# Mutating a minibinder against a Dehalococcoidia universal stress protein

The target was a universal stress protein from a Dehalococcoidia bacterium, possibly a single domain of it, and the binder was a 66-residue helical miniprotein.

Target sequence: MYRSILVPLDSTPEAERALPHVRTLQAAVGGQVTLLLVAESAETTLAAVAEMFGASGSVRAAIERENTLEAVGQAYLRNVRDDVGKPGWRLLVAEGNPAEAIAEEAVRGGHDLVVMASHARRGLGRLLFGSVADEVIRRGRVPTLVVPDEDDEEE

Starting binder sequence: SERREHVLRQAERYKDNRFLFVEILKYAGLITDEDVEELKAKGGSLEEFKELLLSVVDKIEEEEAQ

Modelled complex:
Amino acid sequence: MYRSILVPLDSTPEAERALPHVRTLQAAVGGQVTLLLVAESAETTLAAVAEMFGASGSVRAAIERENTLEAVGQAYLRNVRDDVGKPGWRLLVAEGNPAEAIAEEAVRGGHDLVVMASHARRGLGRLLFGSVADEVIRRGRVPTLVVPDEDDEEE
Amino acid sequence: SERREHVLRQAERYKDNRFLFVEILKYAGLITDEDVEELKAKGGSLEEFKELLLSVVDKIEEEEAQ
């Protein structure tokens, strides 16, 4: 059990709070780990860079290539794997609505556990990330481990 | 300059995604692997992120002046 663990990320430190738990589970069970970046935040971030620096024609051309989102998402995930993961962790970039992409991949990829953070930001961001975890649970029949928020401000 | 002020506002706006931001900058050729490693070694703070973005602005403005 837990032979294929799916770990949704959104490029924020809050989502990455799931990773210590994933490392512990993998050490105990020896399963496969797949990091999934759902590209919604990557699209927004890419648009911001293009707005700030895309006046240079060479910068704009690089940013506007068809597979840029995949390439930068994979680069981000490789850095996460190198920093806190293991070389055998698989990397996947998906587009679209986060809850849909996570639930769809959990089934299509044959993952038997999802490990994700429940809270990424205070205020509106918190509501959005809580909604994603709730929706993943409702949509899927895959067990989901939700890592709760730690209030760093109280320490 | 207005560009520097705009970049600093955007740095604050996107601070939670700054490590993806720097990967995009690297992909676009605006910074190097060493720049990313230096940012991480310094703790990856918002202030270090802002300094990195300002160095990119300065480089672009220098090239535009030539």
């Amino acid at each position: 059990m837990y032979r294929s663990i799916l770990v949704p990320l959104d490029s924020t430190p809050e989502a990455e709070r799931a990773l210590p738990h994933v490392r512990t589970l993998q050490a105990a069970v020896g399963g496969q780990v797949t990091l999934l970046l759902v590209a919604e935040s990557a699209e927004t971030t890419l648009a911001a860079v293009a707005e700030m620096f895309g006046a240079s024609g060479s910068v704009r051309a690089a940013i506007e290539r068809e597979n840029t989102l995949e390439a930068v998402g994979q680069a981000y995930l490789r850095n996460v794997r190198d920093d806190v993961g293991k070389p055998g962790w698989r990397l996947l970039v998906a587009e679209g609505n986060p809850a849909e992409a996570i639930a769809e991949e959990a089934v299509r990829g044959g993952h038997d556990l999802v490990v994700m953070a429940s809270h990424a930001r205070r205020g509106l961001g918190r509501l959005l990330f809580g909604s994603v975890a709730d929706e993943v649970i409702r949509r899927g029949r895959v067990p989901t481990l939700v890592v709760p928020d730690e209030d760093d401000e109280e320490e | 300059s207005e560009r520097r002020e705009h970049v600093l506002r955007q740095a604050e706006r996107y601070k939670d995604n700054r490590f993806l931001f720097v990967e995009i900058l690297k992909y676009a050729g605006l910074i190097t692997d060493e720049d990313v490693e230096e940012l991480k070694a310094k703790g990856g703070s918002l202030e270090e992120f802002k300094e990195l973005l300002l160095s990119v602005v300065d480089k672009i403005e220098e090239e535009e002046a030539q």

The site was largely helical. It included a nonpolar stretch of the target running from Thr45 through Val49 to Met52 and Phe53, a neighbouring surface at Ala71, Val72 and Tyr76, and a loop around Ser11. The binder's second helix lay across it, with the first and fourth helices alongside.

All structures and binding outcomes here were computed from modelled interfaces, and none was measured. Each variant was made from the parent sequence, the best design up to that point, and its mutations were kept only if it outranked that parent.

## 1. Leu20Asn

Relative to the parent sequence, Leu20Asn made the design a poorer predicted binder. In the binder's second helix, leucine had packed against target Ser11, Ala42, Thr45 and Tyr76, whereas asparagine kept only Thr45. A polar amide probably filled this space less well than a branched hydrocarbon.

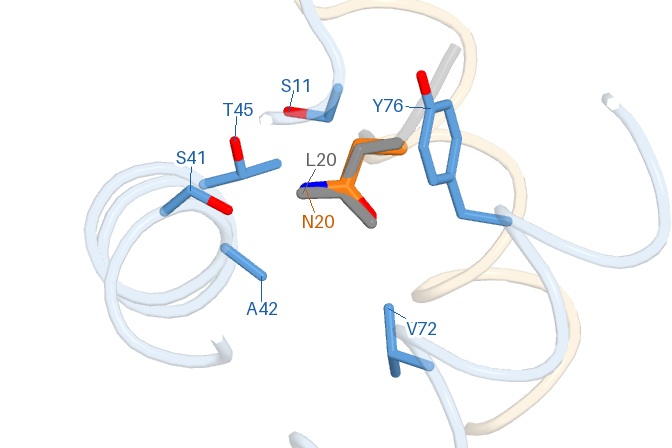
Leu20Asn near target Ser11, Ala42, Thr45 and Tyr76, with the old side chain gray, the new one orange and target residues blue. Each close-up shows one of several predicted models, with close polar atoms joined by dashes; only those that persist from model to model count as bonds in the text.

## 2. Val56Arg

As for Val56Arg, the binder was predicted to bind worse. Both side chains reached target Phe53 from the fourth helix, but binder Val7 lost its contact with that ring. A long, charged residue may have been a poor fit for this nonpolar cluster.

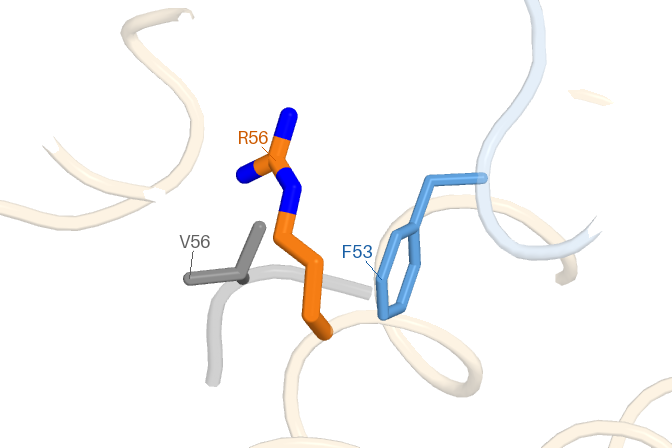
Val56Arg beside target Phe53.

## 3. His6Arg and Asp16Trp

The predicted outcome for His6Arg with Asp16Trp was a loss of binding. In the first helix, arginine hydrogen-bonded to the backbone of target Glu51, where histidine had bonded to the side chain. In the following loop, tryptophan removed a negative charge near target Glu14 and packed against target Asp10 and His119. These plausible contacts did not explain the loss.

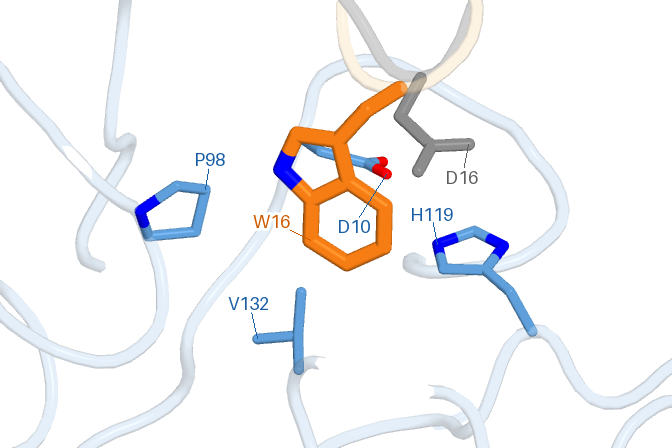
Asp16Trp near target Asp10 and His119, with the old binder laid onto the new pose.

## 4. Tyr27Asp and Val57Thr

In this binder, Tyr27Asp with Val57Thr reduced predicted binding. The second-helix tyrosine had covered target Arg65, Thr68, Ala71 and Val72. Aspartate kept Val72 and formed a salt bridge to Arg65, which may have been poor compensation for the ring. Binder position 57 only grazed target Phe53 before and after.

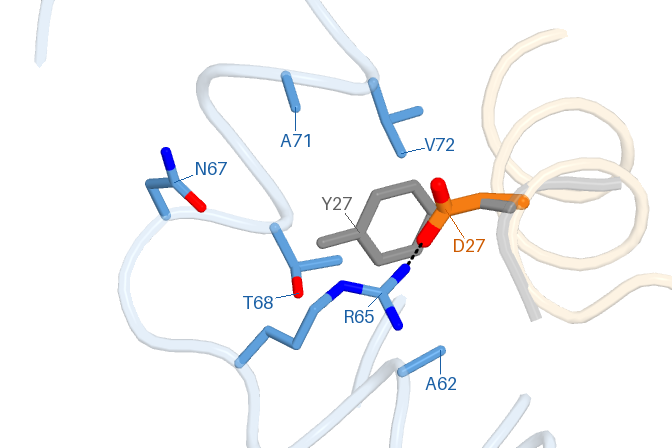
Tyr27Asp among target Arg65, Thr68, Ala71 and Val72.

## 5. Asp16Ser and Phe21Tyr

Asp16Ser with Phe21Tyr gave a far poorer predicted binder than the parent sequence. Serine removed the loop's charge but made little contact. At second-helix position 21, tyrosine kept target Val49 and Met52 while trading Thr45 for Ala48. Burying a hydroxyl on this nonpolar surface could have been costly, although the two mutations were not separated.

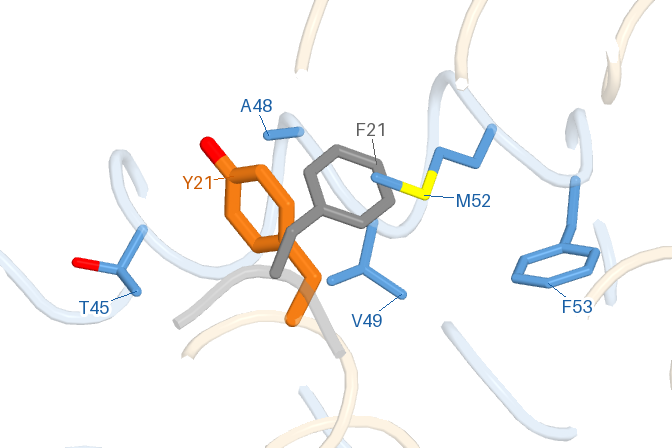
Phe21Tyr over target Thr45, Ala48, Val49 and Met52.

## 6. Val7Trp and Ala28Leu

With Val7Trp and Ala28Leu, the design was expected to bind far worse. The first-helix valine had touched target Met52 and Phe53, but tryptophan retained only Met52. Leucine, in the second helix, added packing on target Ala62 and Ile63. The bulky indole may have disturbed the first helix, since binder His6 also lost its hydrogen bond to target Glu51.

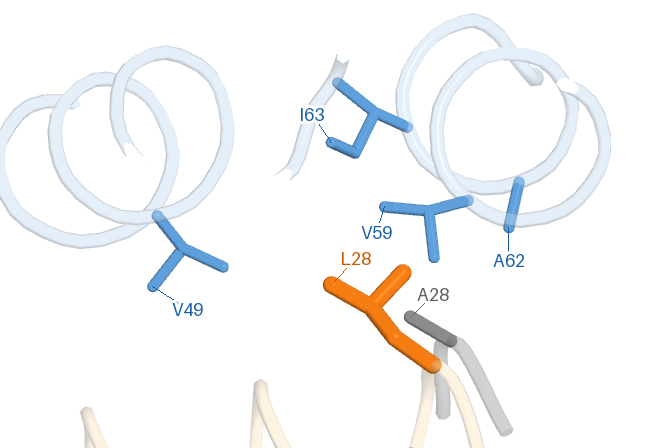
Ala28Leu near target Val59, Ala62 and Ile63.

## 7. Glu23Gln

Against the parent sequence, the computed outcome for Glu23Gln was a gain in binding. The second-helix glutamate had touched target Ala75 and hydrogen-bonded to Asn79; glutamine packed on Tyr76 instead. Binder Phe19 came against target Ser11, and binder Asn17 switched its hydrogen bonds to target Thr45 and the Glu40 backbone. A neutral amide may have sat more comfortably on this acidic target. This variant became the parent sequence.

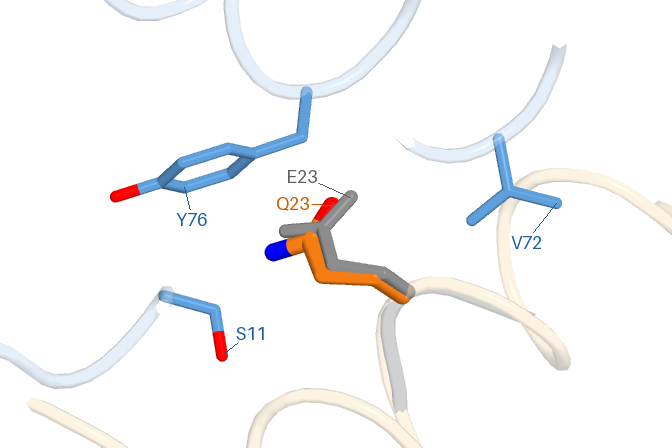
Glu23Gln near target Ser11, Val72 and Tyr76, with the old binder laid onto the new pose.

## 8. Phe19Tyr

Phe19Tyr lowered the binder's predicted affinity. Early in the second helix, phenylalanine had rested on target Ser11, Thr12 and Pro13. Tyrosine packed on target Tyr76 instead, and the backbone of binder Leu20 lost its hydrogen bond to target Ser11. The original ring apparently fitted against this loop in a way that the hydroxylated one did not.

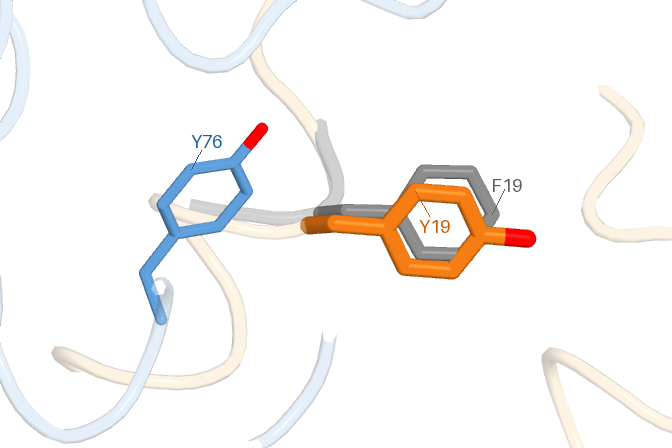
Phe19Tyr beside target Tyr76, with the old binder laid onto the new pose.

## 9. Phe21Leu and Tyr27Ser

Compared with the parent sequence, Phe21Leu with Tyr27Ser made a much poorer binder in the model. Leucine kept target Val49 and Met52 but lost Thr45 and Phe53. Serine gave up target Thr68, Ala71 and Val72 and merely brushed Asn67. Removing both rings probably left the second helix with too little packing.

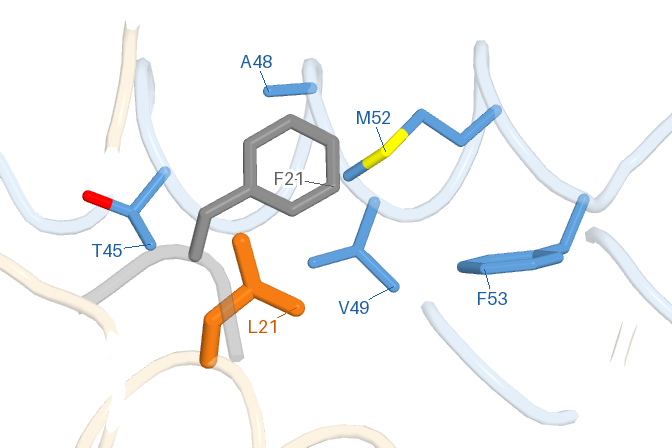
Phe21Leu over target Thr45, Val49, Met52 and Phe53.

## 10. Ile24Tyr and Tyr27Lys

As for Ile24Tyr with Tyr27Lys, predicted binding was far worse. Isoleucine, midway along the second helix, had fitted among target Thr45, Leu46, Val49 and Val72. Tyrosine lost Val49, and lysine at position 27 lost target Ala71. The binder shifted on the target, perhaps from crowding at position 24, the missing ring at 27, or both.

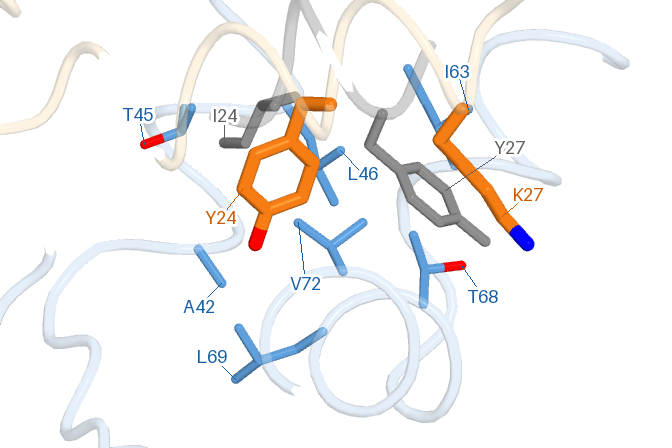
Ile24Tyr and Tyr27Lys near target Thr45, Leu46, Thr68 and Val72.

## 11. Lys40Arg

The modelled result of Lys40Arg was a loss of binding. In the third helix, arginine kept lysine's salt bridge to target Glu16, added one to Asp83 and packed on Asn79 and Val80. However, binder Asn17 and Leu20 lost hydrogen bonds to the target, so local gains may have come at the expense of the fit elsewhere.

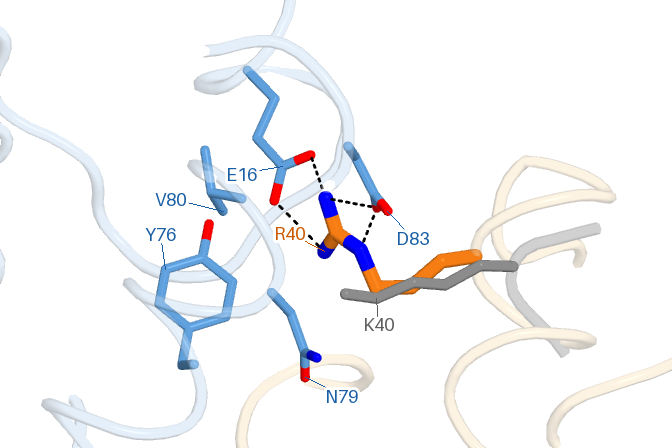
Lys40Arg near target Glu16, Asn79, Val80 and Asp83, with the old binder laid onto the new pose.

## 12. Val7Ala and Phe21Asp

In this binder, Val7Ala with Phe21Asp sharply reduced predicted binding. Alanine lost target Phe53 and scarcely reached Met52, while aspartate kept only target Val49 of the ring's former partners. The binder changed position, plausibly because nonpolar packing had been stripped away and a charge put in its place.

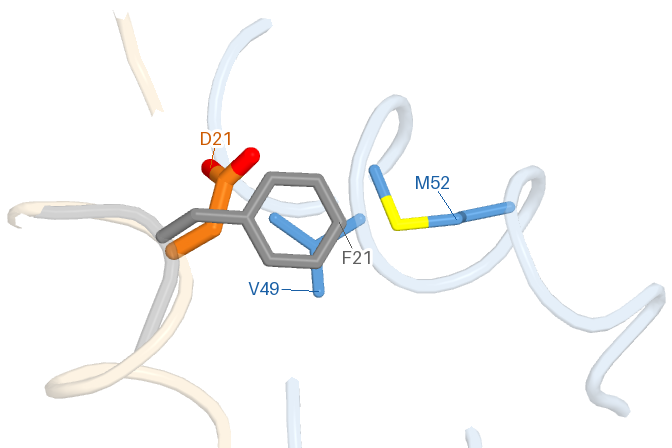
Phe21Asp near target Val49 and Met52, with the old binder laid onto the new pose.

## 13. Phe19Val and Tyr27Asp

Relative to the parent sequence, Phe19Val with Tyr27Asp produced a far weaker predicted binder. Valine left the target's Ser11 loop for Tyr76. Aspartate only skimmed target Glu66, Asn67 and Ala75, with no salt bridge this time. The binder moved, suggesting that one or both rings had helped hold the second helix in place.

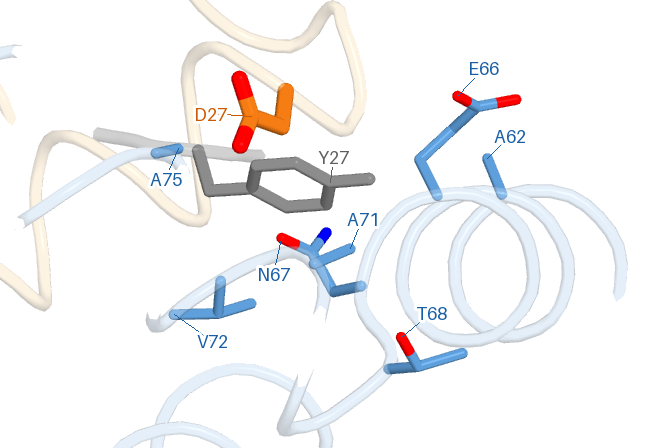
Tyr27Asp near target Glu66, Asn67 and Ala75.

## 14. Asn17Lys and Leu25Ile

With Asn17Lys and Leu25Ile, the design was expected to bind about as well as before, and the parent sequence stayed. In the loop, lysine exchanged hydrogen bonds to target Glu40 and Thr45 for packing on Thr12. In the second helix, isoleucine preserved leucine's contacts with target Val49 and Phe53. The hydrogen bonds seemed dispensable, unless other changes offset their loss.

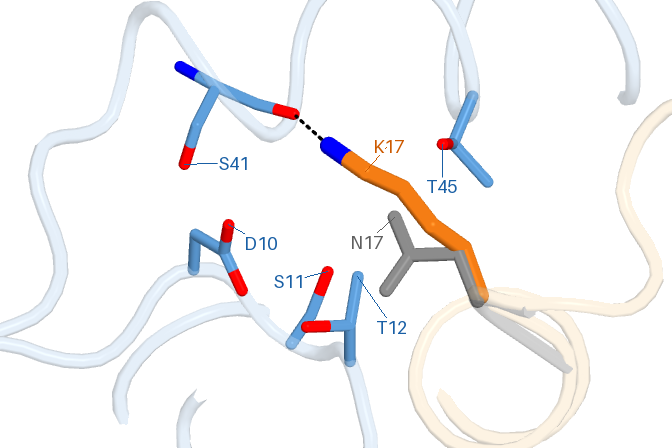
Asn17Lys near target Thr12 and Thr45, with the old binder laid onto the new pose.

## 15. Val7Ile and Tyr27Lys

The computed outcome for Val7Ile with Tyr27Lys was a large loss of binding. Isoleucine maintained valine's contacts with target Met52 and Phe53. Lysine touched target Glu66 and Ala71 but abandoned Thr68 and Val72, and the binder shifted. The missing ring was the likelier cause, though it was not isolated here.

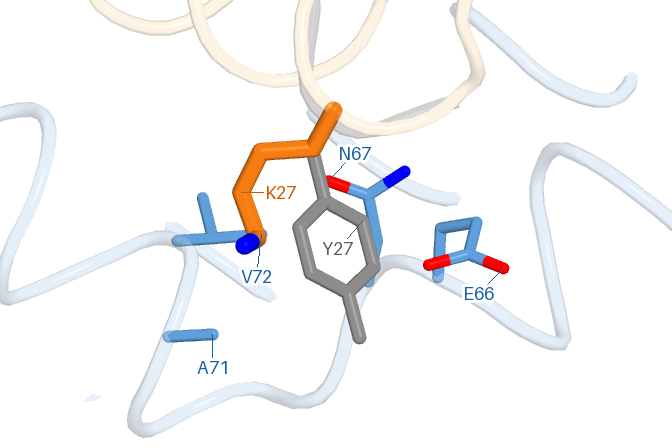
Tyr27Lys near target Glu66, Ala71 and Val72.

## 16. Tyr27Asn

Tyr27Asn greatly reduced predicted binding. Asparagine left target Thr68, Ala71 and Val72 to pack on Glu66 and Asn67, hydrogen-bonding to the latter as the binder repositioned. This single mutation supported the inference that tyrosine's broad packing was worth more than a new polar contact.

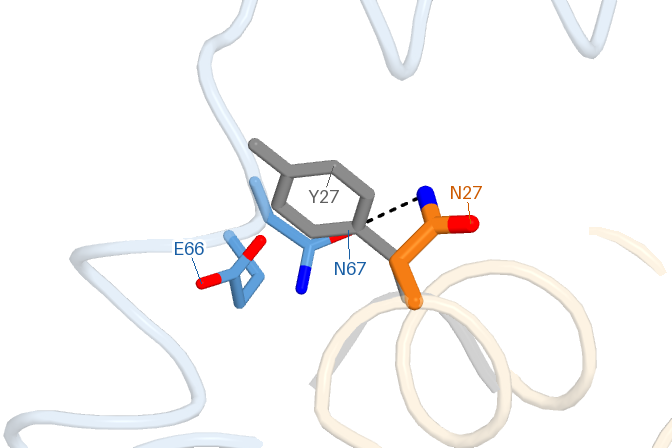
Tyr27Asn beside target Glu66 and Asn67.

## 17. Tyr14His and Leu30Ala

Tyr14His with Leu30Ala gave a predicted binder roughly equivalent to the parent sequence, which was retained. In the first helix, histidine packed on target Ala48 as tyrosine had. In the loop after the second helix, alanine lost target Phe53 and hardly reached Val59. Both positions appeared to tolerate smaller side chains.

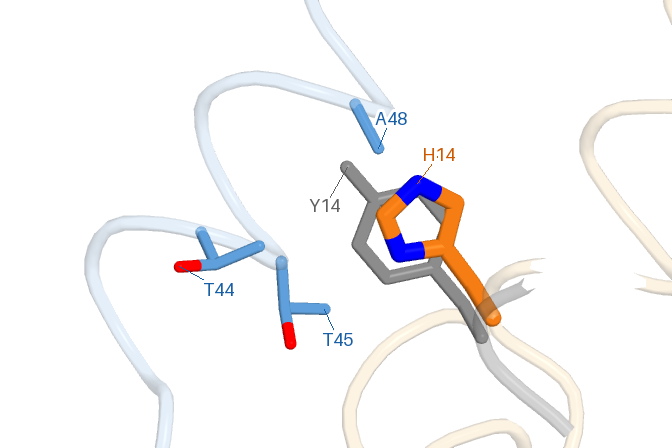
Tyr14His near target Thr44, Thr45 and Ala48.

## 18. Ala28Trp and Val57Leu

As for Ala28Trp with Val57Leu, the binder was predicted to bind better. Alanine had made only glancing contact with target Val59, Ala62 and Ile63. Tryptophan packed on target Val49, Ala50, Ala62 and Asn67 and hydrogen-bonded to Asn67, while position 57 stayed marginal to target Phe53. The indole probably filled unused space, although neither mutation was tried alone. Both entered the parent sequence.

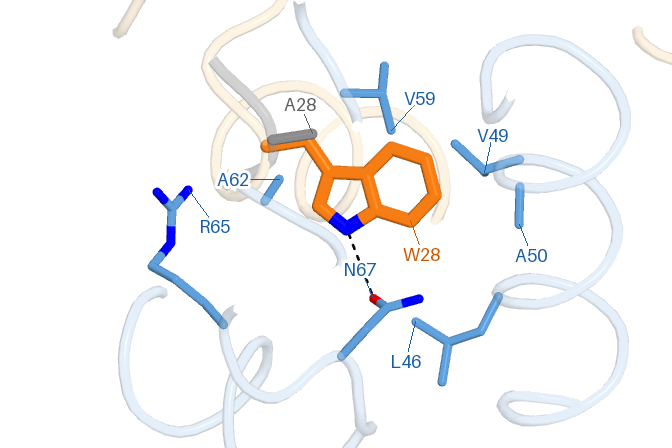
Ala28Trp among target Val49, Ala50, Ala62 and Asn67.

## 19. Phe19Met

With the updated parent sequence as the comparison, Phe19Met brought a large predicted loss of binding. Methionine gave up target Ser11, Thr12 and Pro13 and only grazed Tyr76. Like tyrosine and valine, it failed to stay against the loop, suggesting a need for phenylalanine's particular shape beyond simple hydrophobicity.

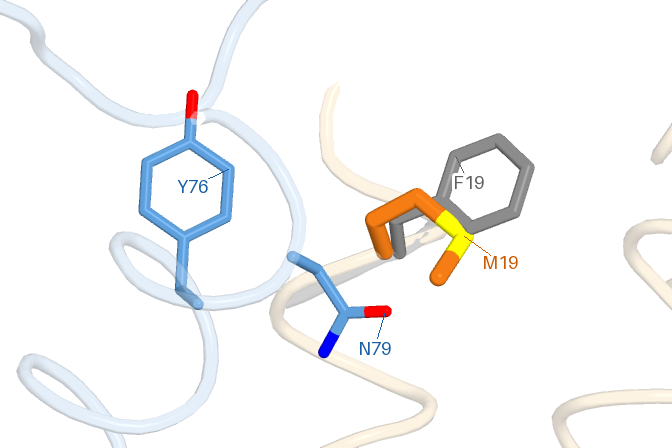
Phe19Met near target Tyr76 and Asn79, with the old binder laid onto the new pose.

## The final design and the target's preferences

The best design was variant 18, carrying Glu23Gln, Ala28Trp and Val57Leu. It was predicted to bind far better than the starting design, with a confidently modelled interface.

Final binder sequence: SERREHVLRQAERYKDNRFLFVQILKYWGLITDEDVEELKAKGGSLEEFKELLLSVLDKIEEEEAQ

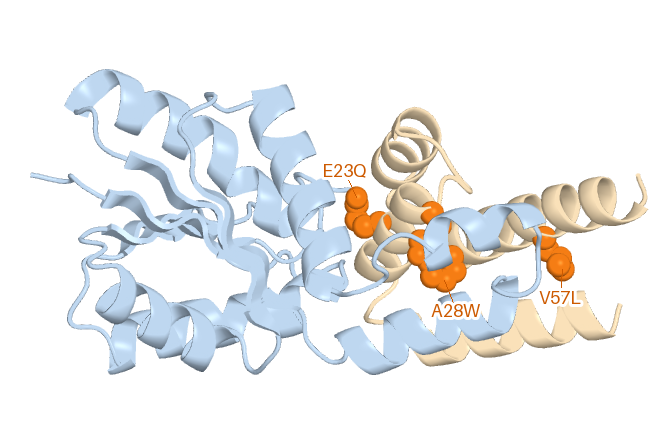
The final complex, with the target pale blue, the binder pale orange and side chains that differ from the start as orange spheres.

The predictions favored an interface carried by large, mostly nonpolar side chains on the binder's second helix. Single mutations supported Phe19 against the target's Ser11–Pro13 loop, Leu20 against target Ala42 and Thr45, neutral Gln23 beside target Tyr76, and Tyr27 over target Ala71 and Val72. Paired mutations gave less direct support for Phe21 on target Val49 and Met52, aliphatic Ile24 between target Leu46 and Val72, and Trp28 between target Val49 and Asn67.

Around this core, the models favored compact nonpolar residues at binder positions 7 and 56 near target Phe53, and lysine over arginine at position 40. Binder positions 14, 17, 25 and 30 tolerated the substitutions tried. The changes to avoid were replacing the rings at 19, 21 and 27, even with tyrosine at the first two, and trading close packing for polar or charged groups, even when these made a new hydrogen bond or salt bridge.